# Editing a nanobody against a Rhodococcus NIPSNAP protein

The target is a NIPSNAP family containing protein from Rhodococcus.

Target sequence: MIYEIREYVAVPGKLSAIIDFFTNHTARMFKRYDMELISAGHTLIGEHSFGELVYTVRFANLAELENKWSQMLADPEWQQAFAAAESDGPLIRTMRRRVIDGSSIEEAP

Starting nanobody: EVQLVESGGGLVQAGGSLRLSCVASGINIEGLTLAWYRQPPGNERDWVATISLGGTFYADSVKGRFTVSRDNAKNTLYLQMNSLEPEDTATYYCWDLHWDIWGQGTLVTVSS

Structure prediction before any mutation:
Amino acid sequence: MIYEIREYVAVPGKLSAIIDFFTNHTARMFKRYDMELISAGHTLIGEHSFGELVYTVRFANLAELENKWSQMLADPEWQQAFAAAESDGPLIRTMRRRVIDGSSIEEAP
Amino acid sequence: EVQLVESGGGLVQAGGSLRLSCVASGINIEGLTLAWYRQPPGNERDWVATISLGGTFYADSVKGRFTVSRDNAKNTLYLQMNSLEPEDTATYYCWDLHWDIWGQGTLVTVSS
């Protein structure tokens, strides 16, 4: 299995809007496209404390990751919700992502 | 493979204009959030402009002078830069929020 960690640094004052968008729209899209959410939270301690949403999604492989994200990003319902959330300006200042291979660490069958 | 490739940079006199292009491949940019950033020599990368379905947004330093736009049929993001100042000298990058993909950058030099 592979794990994608996404870290979204909020525009100052916009963290609550990002969290609301995640809980009301992104989580529903993950269910729709069978994208397994492992964890989600905002950073308490570290760089960008109280200004960053962090979540992890699990995939079988890179092809599945790319395919499911592509479908979600093309979903008109998600696109319209995201556009509405950004009507007063961008929510996200920057982001980082990493994809890690858990297979050698998690377990052997 | 997803790629963003900037072009259109160069040397221009103060008060002049340039249009930068960012061609995307491997993704369809329609409906995505895309942005321009710039890195002045010896400085951090700064936000310039964002285009999303929610509208277009600009840093205060470029409002009224720069215009971000996109052509979905060409899968291309643009930055029209007018009334250029020496302080606009930087390497300009396009960025896709949803895939966290950066282009390699295009250098803009504004001479006084």

All structures and binding outcomes here are computed predictions, with no experimental measurements behind them.

## Design 1

Problem: The starting nanobody is the first template. Classify the predicted effect on binding of editing its G to P at position 54, L to F at 97 and D to L at 100: increased, decreased or unchanged?

Solution: Greatly decreased, so the template stays. Template L97 contacts target Y8, F82 and I92, while D100 hydrogen-bonds to the backbone of target R97, which leucine's side chain cannot do. The variant cannot be placed reliably, leaving the cause uncertain.

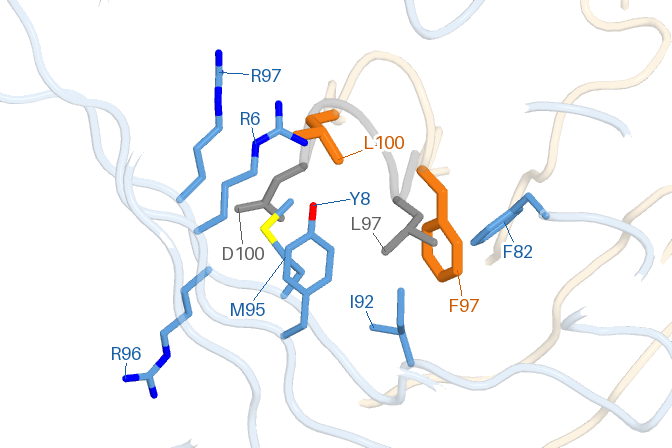
L to F at 97 and D to L at 100 near target F82 and R97, with old side chains gray, new ones orange and target residues blue. In every panel, a dashed line is a polar contact in that particular model; the text counts only contacts that most of the models share.

## Design 2

Problem: Are H to F at position 98 and D to N at 100 together neutral for predicted binding?

Solution: No, they are beneficial, and this becomes the template. Binder F98 keeps a backbone hydrogen bond to target R6 and lies against target W69 and L73. At 100, the hydrogen bond moves from the backbone of target R97 to that of M95. Phenylalanine plausibly suits these nonpolar neighbors better than histidine, though neither edit is tested alone.

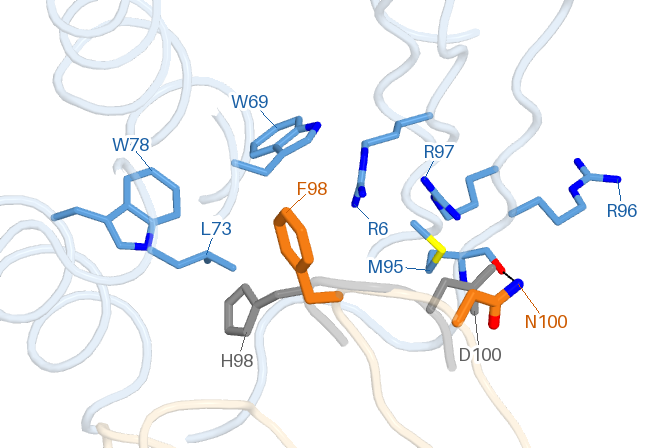
H to F at 98 and D to N at 100, with target R6, L73 and M95.

## Design 3

Problem: Make a call on F to P at position 57 with F to S at 98: keep, cut or indifferent?

Solution: Cut; predicted binding worsens sharply. Binder F57 covers target D88, G89 and P90, whereas proline reaches only P90. Serine at 98 keeps the backbone bond but stops packing against target R6 and W69. Losing two rings probably leaves too little surface buried.

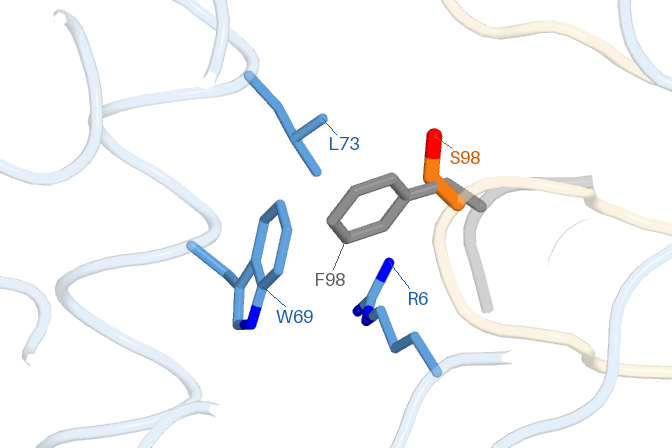
F to S at 98, with target R6, W69 and L73.

## Design 4

Problem: Is a variant with I to Y at position 29 and G to K at 55 predicted to bind better or worse than the template?

Solution: About the same, so the template stays. Neither residue at 29 engages the target steadily. Binder K55 adds a hydrogen bond to the backbone of target A83, and F98 trades packing partners. A new bond evidently does not guarantee a gain.

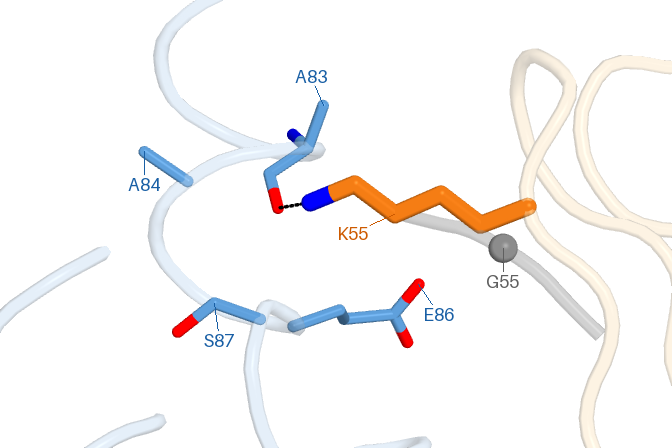
G to K at 55, with target A83 and S87.

## Design 5

Problem: Does G to S at position 54 with N to Q at 100 outperform the template in predicted binding?

Solution: No, it falls far short. Binder Q100 retains asparagine's contacts, and S54 presses on target E86 and G89 in a region glycine only grazes. However, binder Y37 and S52 lose their hydrogen bonds, and T50 leaves target P90. Added bulk at either site may displace the binder.

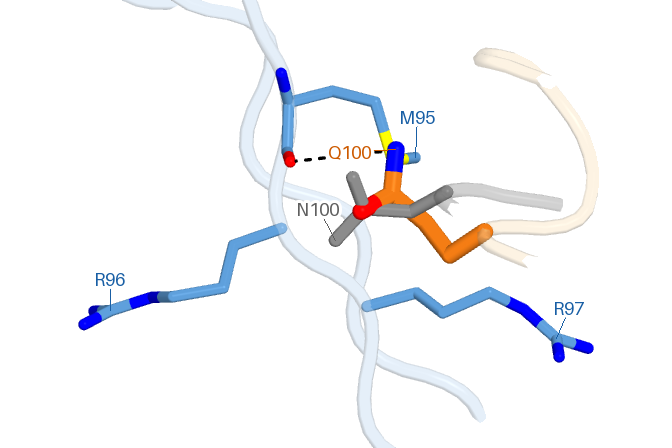
N to Q at 100, with target M95 and R97.

## Design 6

Problem: Could I to Y at position 29, L to I at 32 and T to S at 33 weaken the interaction?

Solution: Unlikely; they are predicted to strengthen it, and all three enter the template. Binder L32 touches only target L73, while I32 also reaches W78 and F82, suggesting a better fit to this hydrophobic patch. Positions 29 and 33 make little or no contact before or after. Unedited binder E30 gains contacts with target L73 and A74 and a hydrogen bond to Q79.

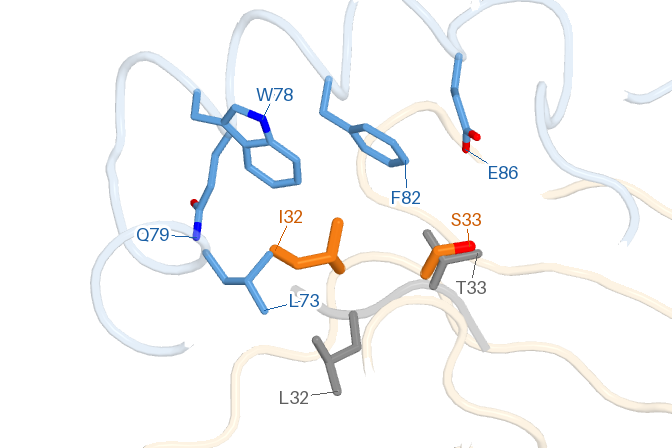
L to I at 32 and T to S at 33, with target W78, F82 and E86.

## Design 7

Problem: Classify predicted binding after L to F at position 53 and G to D at 54: increased, decreased or unchanged?

Solution: Decreased, by a wide margin. Binder L53 spans target Q79, F82 and A83, but phenylalanine retains only Q79. Binder D54 brings a negative charge near target E86, which loses its bond to binder S52. Poor fit and repulsion may both contribute.

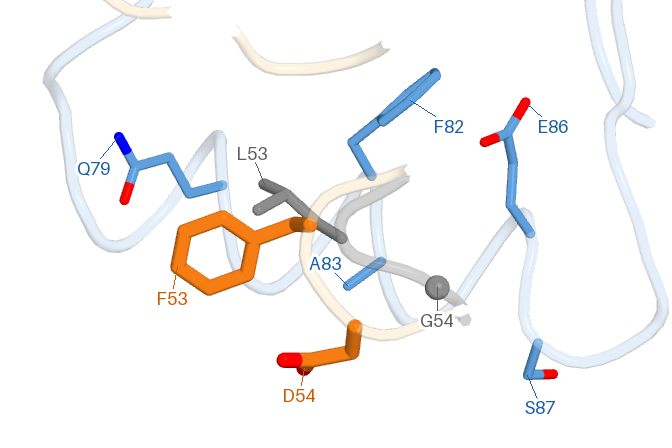
L to F at 53 and G to D at 54, with target Q79, A83 and E86.

## Design 8

Problem: Is G to D at position 54 with L to Y at 97 neutral for predicted binding?

Solution: No, it is highly detrimental. Template G54 skims target A83, E86 and S87, and binder L97 rests on target I92 and M95. Both replacements are larger and more polar, but no dependable bound structure emerges to show what they disturb.

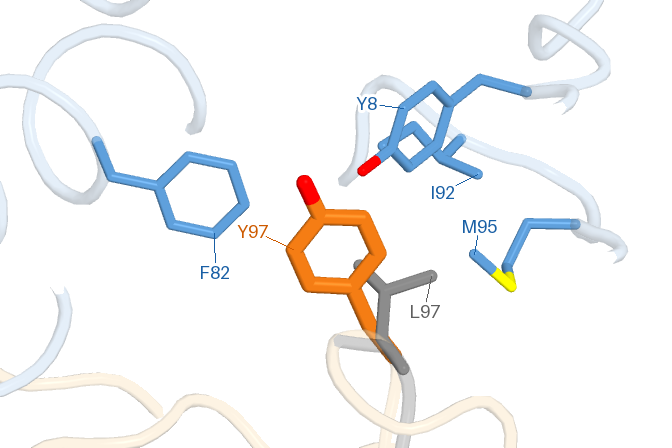
L to Y at 97, with target I92 and M95.

## Design 9

Problem: Keep, cut or indifferent: I to T at position 32, S to M at 52 and L to H at 53?

Solution: Cut; modelled binding drops steeply. Binder T32 abandons the hydrophobic patch, and M52 trades serine's bond to target E86 for packing against F82 and A83. Binder H53 hydrogen-bonds to target Q79 but loses leucine's other partners. The new contacts apparently cannot repay these losses.

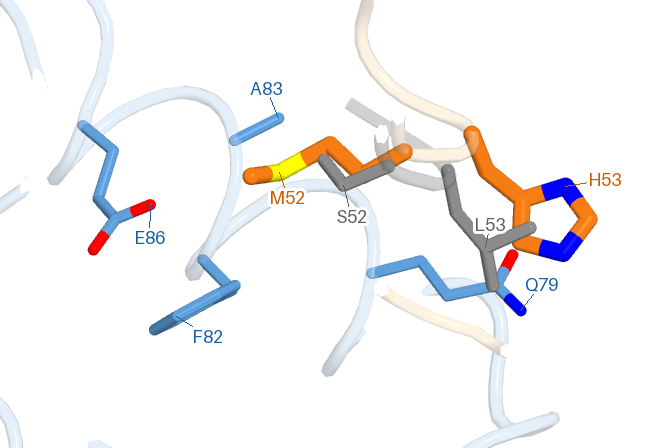
S to M at 52 and L to H at 53 near target Q79 and E86, with the old binder overlaid on the new pose.

## Design 10

Problem: Should a variant with E to K at position 30 and L to Y at 97 bind better or worse than the template?

Solution: Worse; predicted binding drops. Binder K30 loses glutamate's contacts with target L73, A74 and Q79. Binder Y97 keeps target I92 and exchanges M95 for F82. Either the charge reversal or the bulkier ring could be responsible.

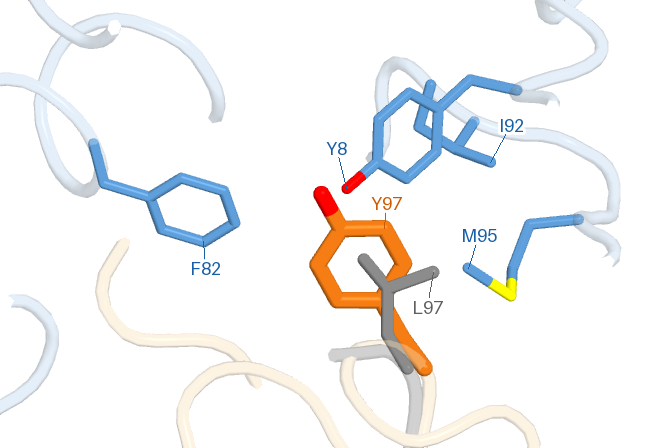
L to Y at 97, with target F82, I92 and M95.

## Design 11

Problem: Does G to L at position 31 with G to K at 55 outperform the template?

Solution: Yes, it is predicted to bind better and becomes the template. Position 31 still has no stable contact, while K55, unlike glycine, bonds to the backbone of target A83. Binder Y29 and W47 gain contacts with target E66 and P90, respectively. Since K55 brings no net gain in Design 4, the benefit may depend on L31 or the surrounding sequence.

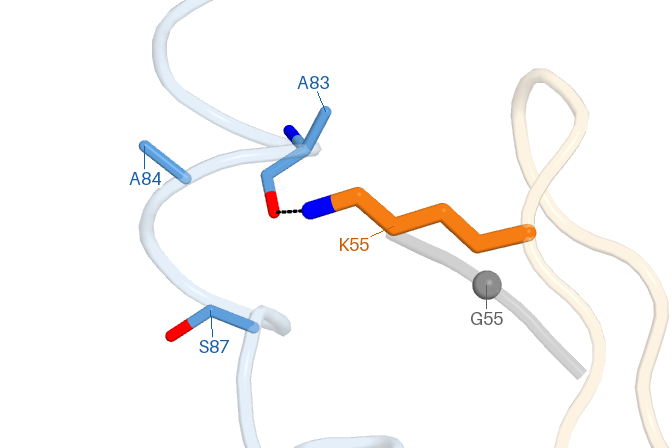
G to K at 55, with target A83, A84 and S87.

## Design 12

Problem: Could S to N at position 52 with F to L at 98 weaken the interaction?

Solution: Yes, it is expected to weaken it greatly. Binder N52 preserves the bond to target E86 and now touches F82, while binder positions 53 and 98 both lose that ring. Binder K55 also loses its bond. Keeping one polar contact seems insufficient when the surrounding packing changes.

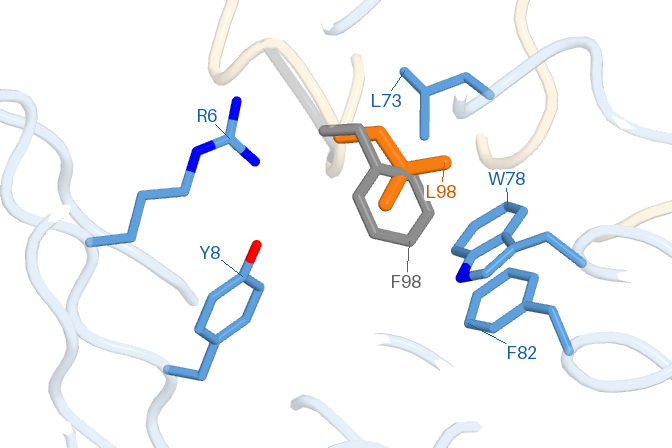
F to L at 98, with target L73, W78 and F82.

## Design 13

Problem: Is predicted binding increased, decreased or unchanged by S to Y at position 52 and N to L at 100?

Solution: Strongly decreased. The template's side chains hydrogen-bond to target E86 and the backbone of M95. Tyrosine may be too large for serine's place, and leucine lacks a polar group, but there is no trustworthy pose to confirm either explanation.

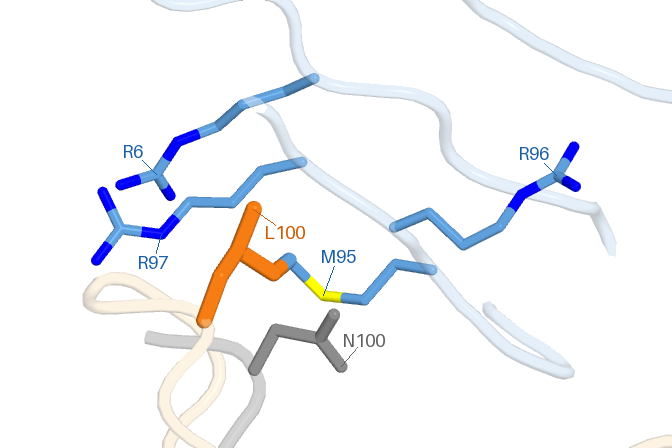
N to L at 100, with target M95 and R97.

## Design 14

Problem: Are T to I at position 50, K to V at 55 and F to K at 98 neutral for predicted binding?

Solution: No, together they are very damaging. Template T50 touches target P90, and K55 makes a bond unavailable to valine's side chain. Lysine at 98 would put a charge among target L73, W78 and F82, which is probably costly, although the variant's placement is unresolved.

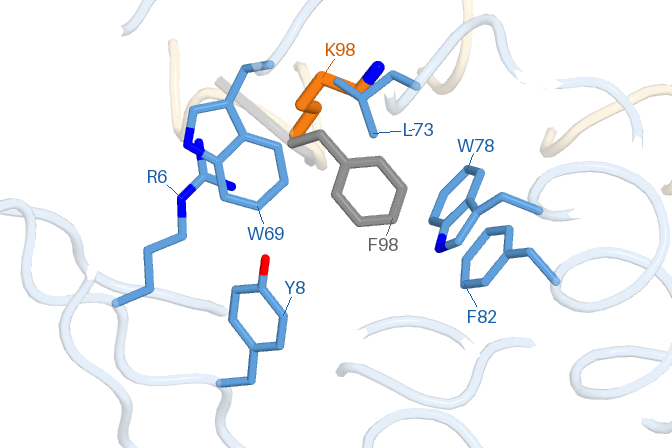
F to K at 98 near target L73, W78 and F82, with the variant overlaid on the template's pose.

## Design 15

Problem: What is the call on I to M at position 32 with F to Y at 98: keep, cut or indifferent?

Solution: Cut; computed binding is much worse. Binder M32 loses isoleucine's hold on target L73, W78 and F82, and Y98 also loses target W78. Binder E30 no longer bonds to target Q79. The patch may accommodate a flexible chain or an added hydroxyl poorly.

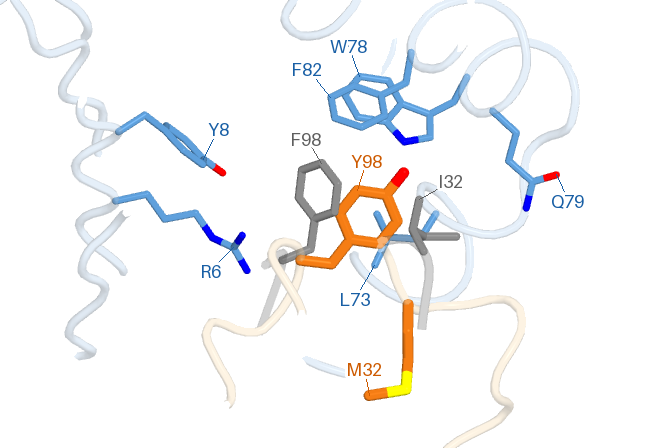
I to M at 32 and F to Y at 98, with target L73, W78 and F82.

## Design 16

Problem: Would a variant with I to L at position 32 and T to V at 50 bind better or worse than the template?

Solution: Worse, according to the prediction. Binder V50 touches target P90 just as threonine does. Binder L32 keeps target L73 but exchanges W78 and F82 for Q79, which loses its bond to binder E30. As in Design 6, isoleucine's branching appears to suit the aromatic patch.

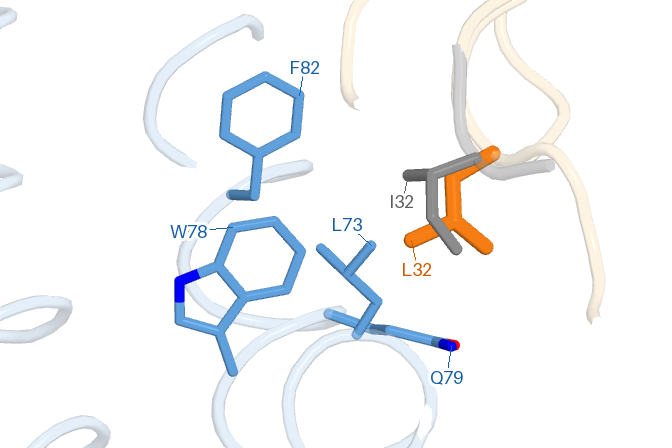
I to L at 32, with target W78, Q79 and F82.

## Design 17

Problem: Does E to Q at position 30 with L to G at 53 outperform the template in predicted binding?

Solution: No, it underperforms. Binder Q30 rests on target L73 and A74 instead of bonding to Q79. Glycine at 53 gives up leucine's packing and merely brushes target A83, while binder K55 loses its bond. Both edits plausibly loosen the grip on this helix.

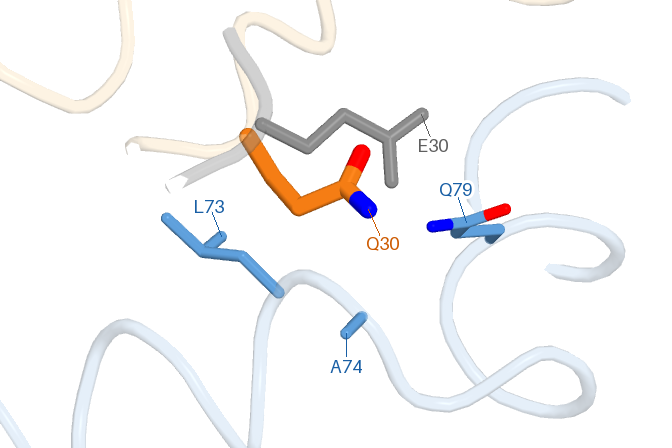
E to Q at 30, with target L73, A74 and Q79.

## Design 18

Problem: Could Y to W at position 29 with F to Y at 57 weaken the interaction?

Solution: Yes, it is predicted to, and the template stays. Both rings keep their partners, and binder Y57 adds a bond to the backbone of target E86. Elsewhere, binder E30 and W47 lose target Q79 and P90, respectively. Contacts at the edited sites do not explain the decline.

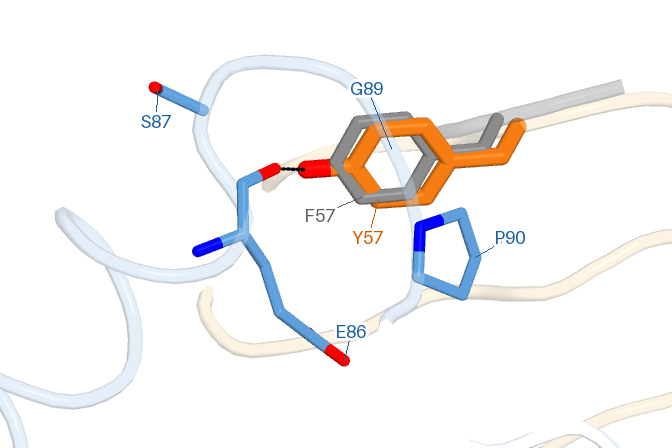
F to Y at 57, with target E86, G89 and P90.

## What this target wants

Design 11 is the best overall, with predicted binding far better than the start. It carries Y29, L31, I32, S33, K55, F98 and N100, accumulated from Designs 2, 6 and 11.

Final sequence: EVQLVESGGGLVQAGGSLRLSCVASGINYELISLAWYRQPPGNERDWVATISLGKTFYADSVKGRFTVSRDNAKNTLYLQMNSLEPEDTATYYCWDLFWNIWGQGTLVTVSS

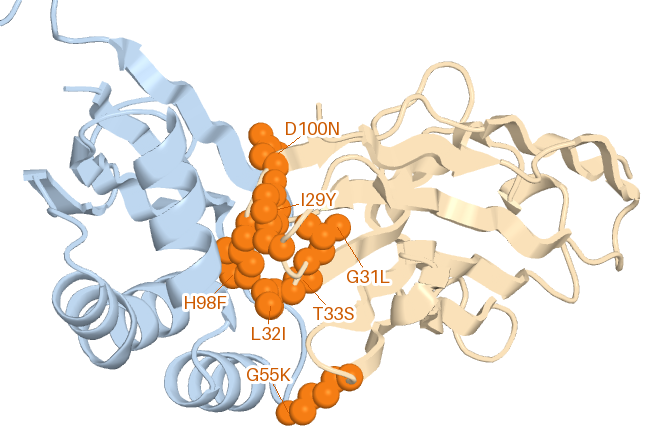
The final complex, with the target pale blue, the binder pale orange and side chains that differ from the start as orange spheres.

The predictions favor closely fitted hydrophobic side chains on the target's helices. Binder I32 and F98 share target L73, W78 and F82, flanked by binder L53 and W99. Binder W47, T50 and F57 cover target P90, while binder W95 and L97 lie along the target strand from I92 to T94.

Around this core, they favor hydrogen-bonding groups: binder E30 to target Q79, a small S52 to target E86, and binder Y37, K55 and N100 to the target backbone at R93, A83 and M95, respectively.

They disfavor replacing binder G54, enlarging S52 or L97, shrinking L53 or F57, and even conservative substitutes for I32, F98 or N100. Because every design combines edits, these preferences for single positions remain inferences.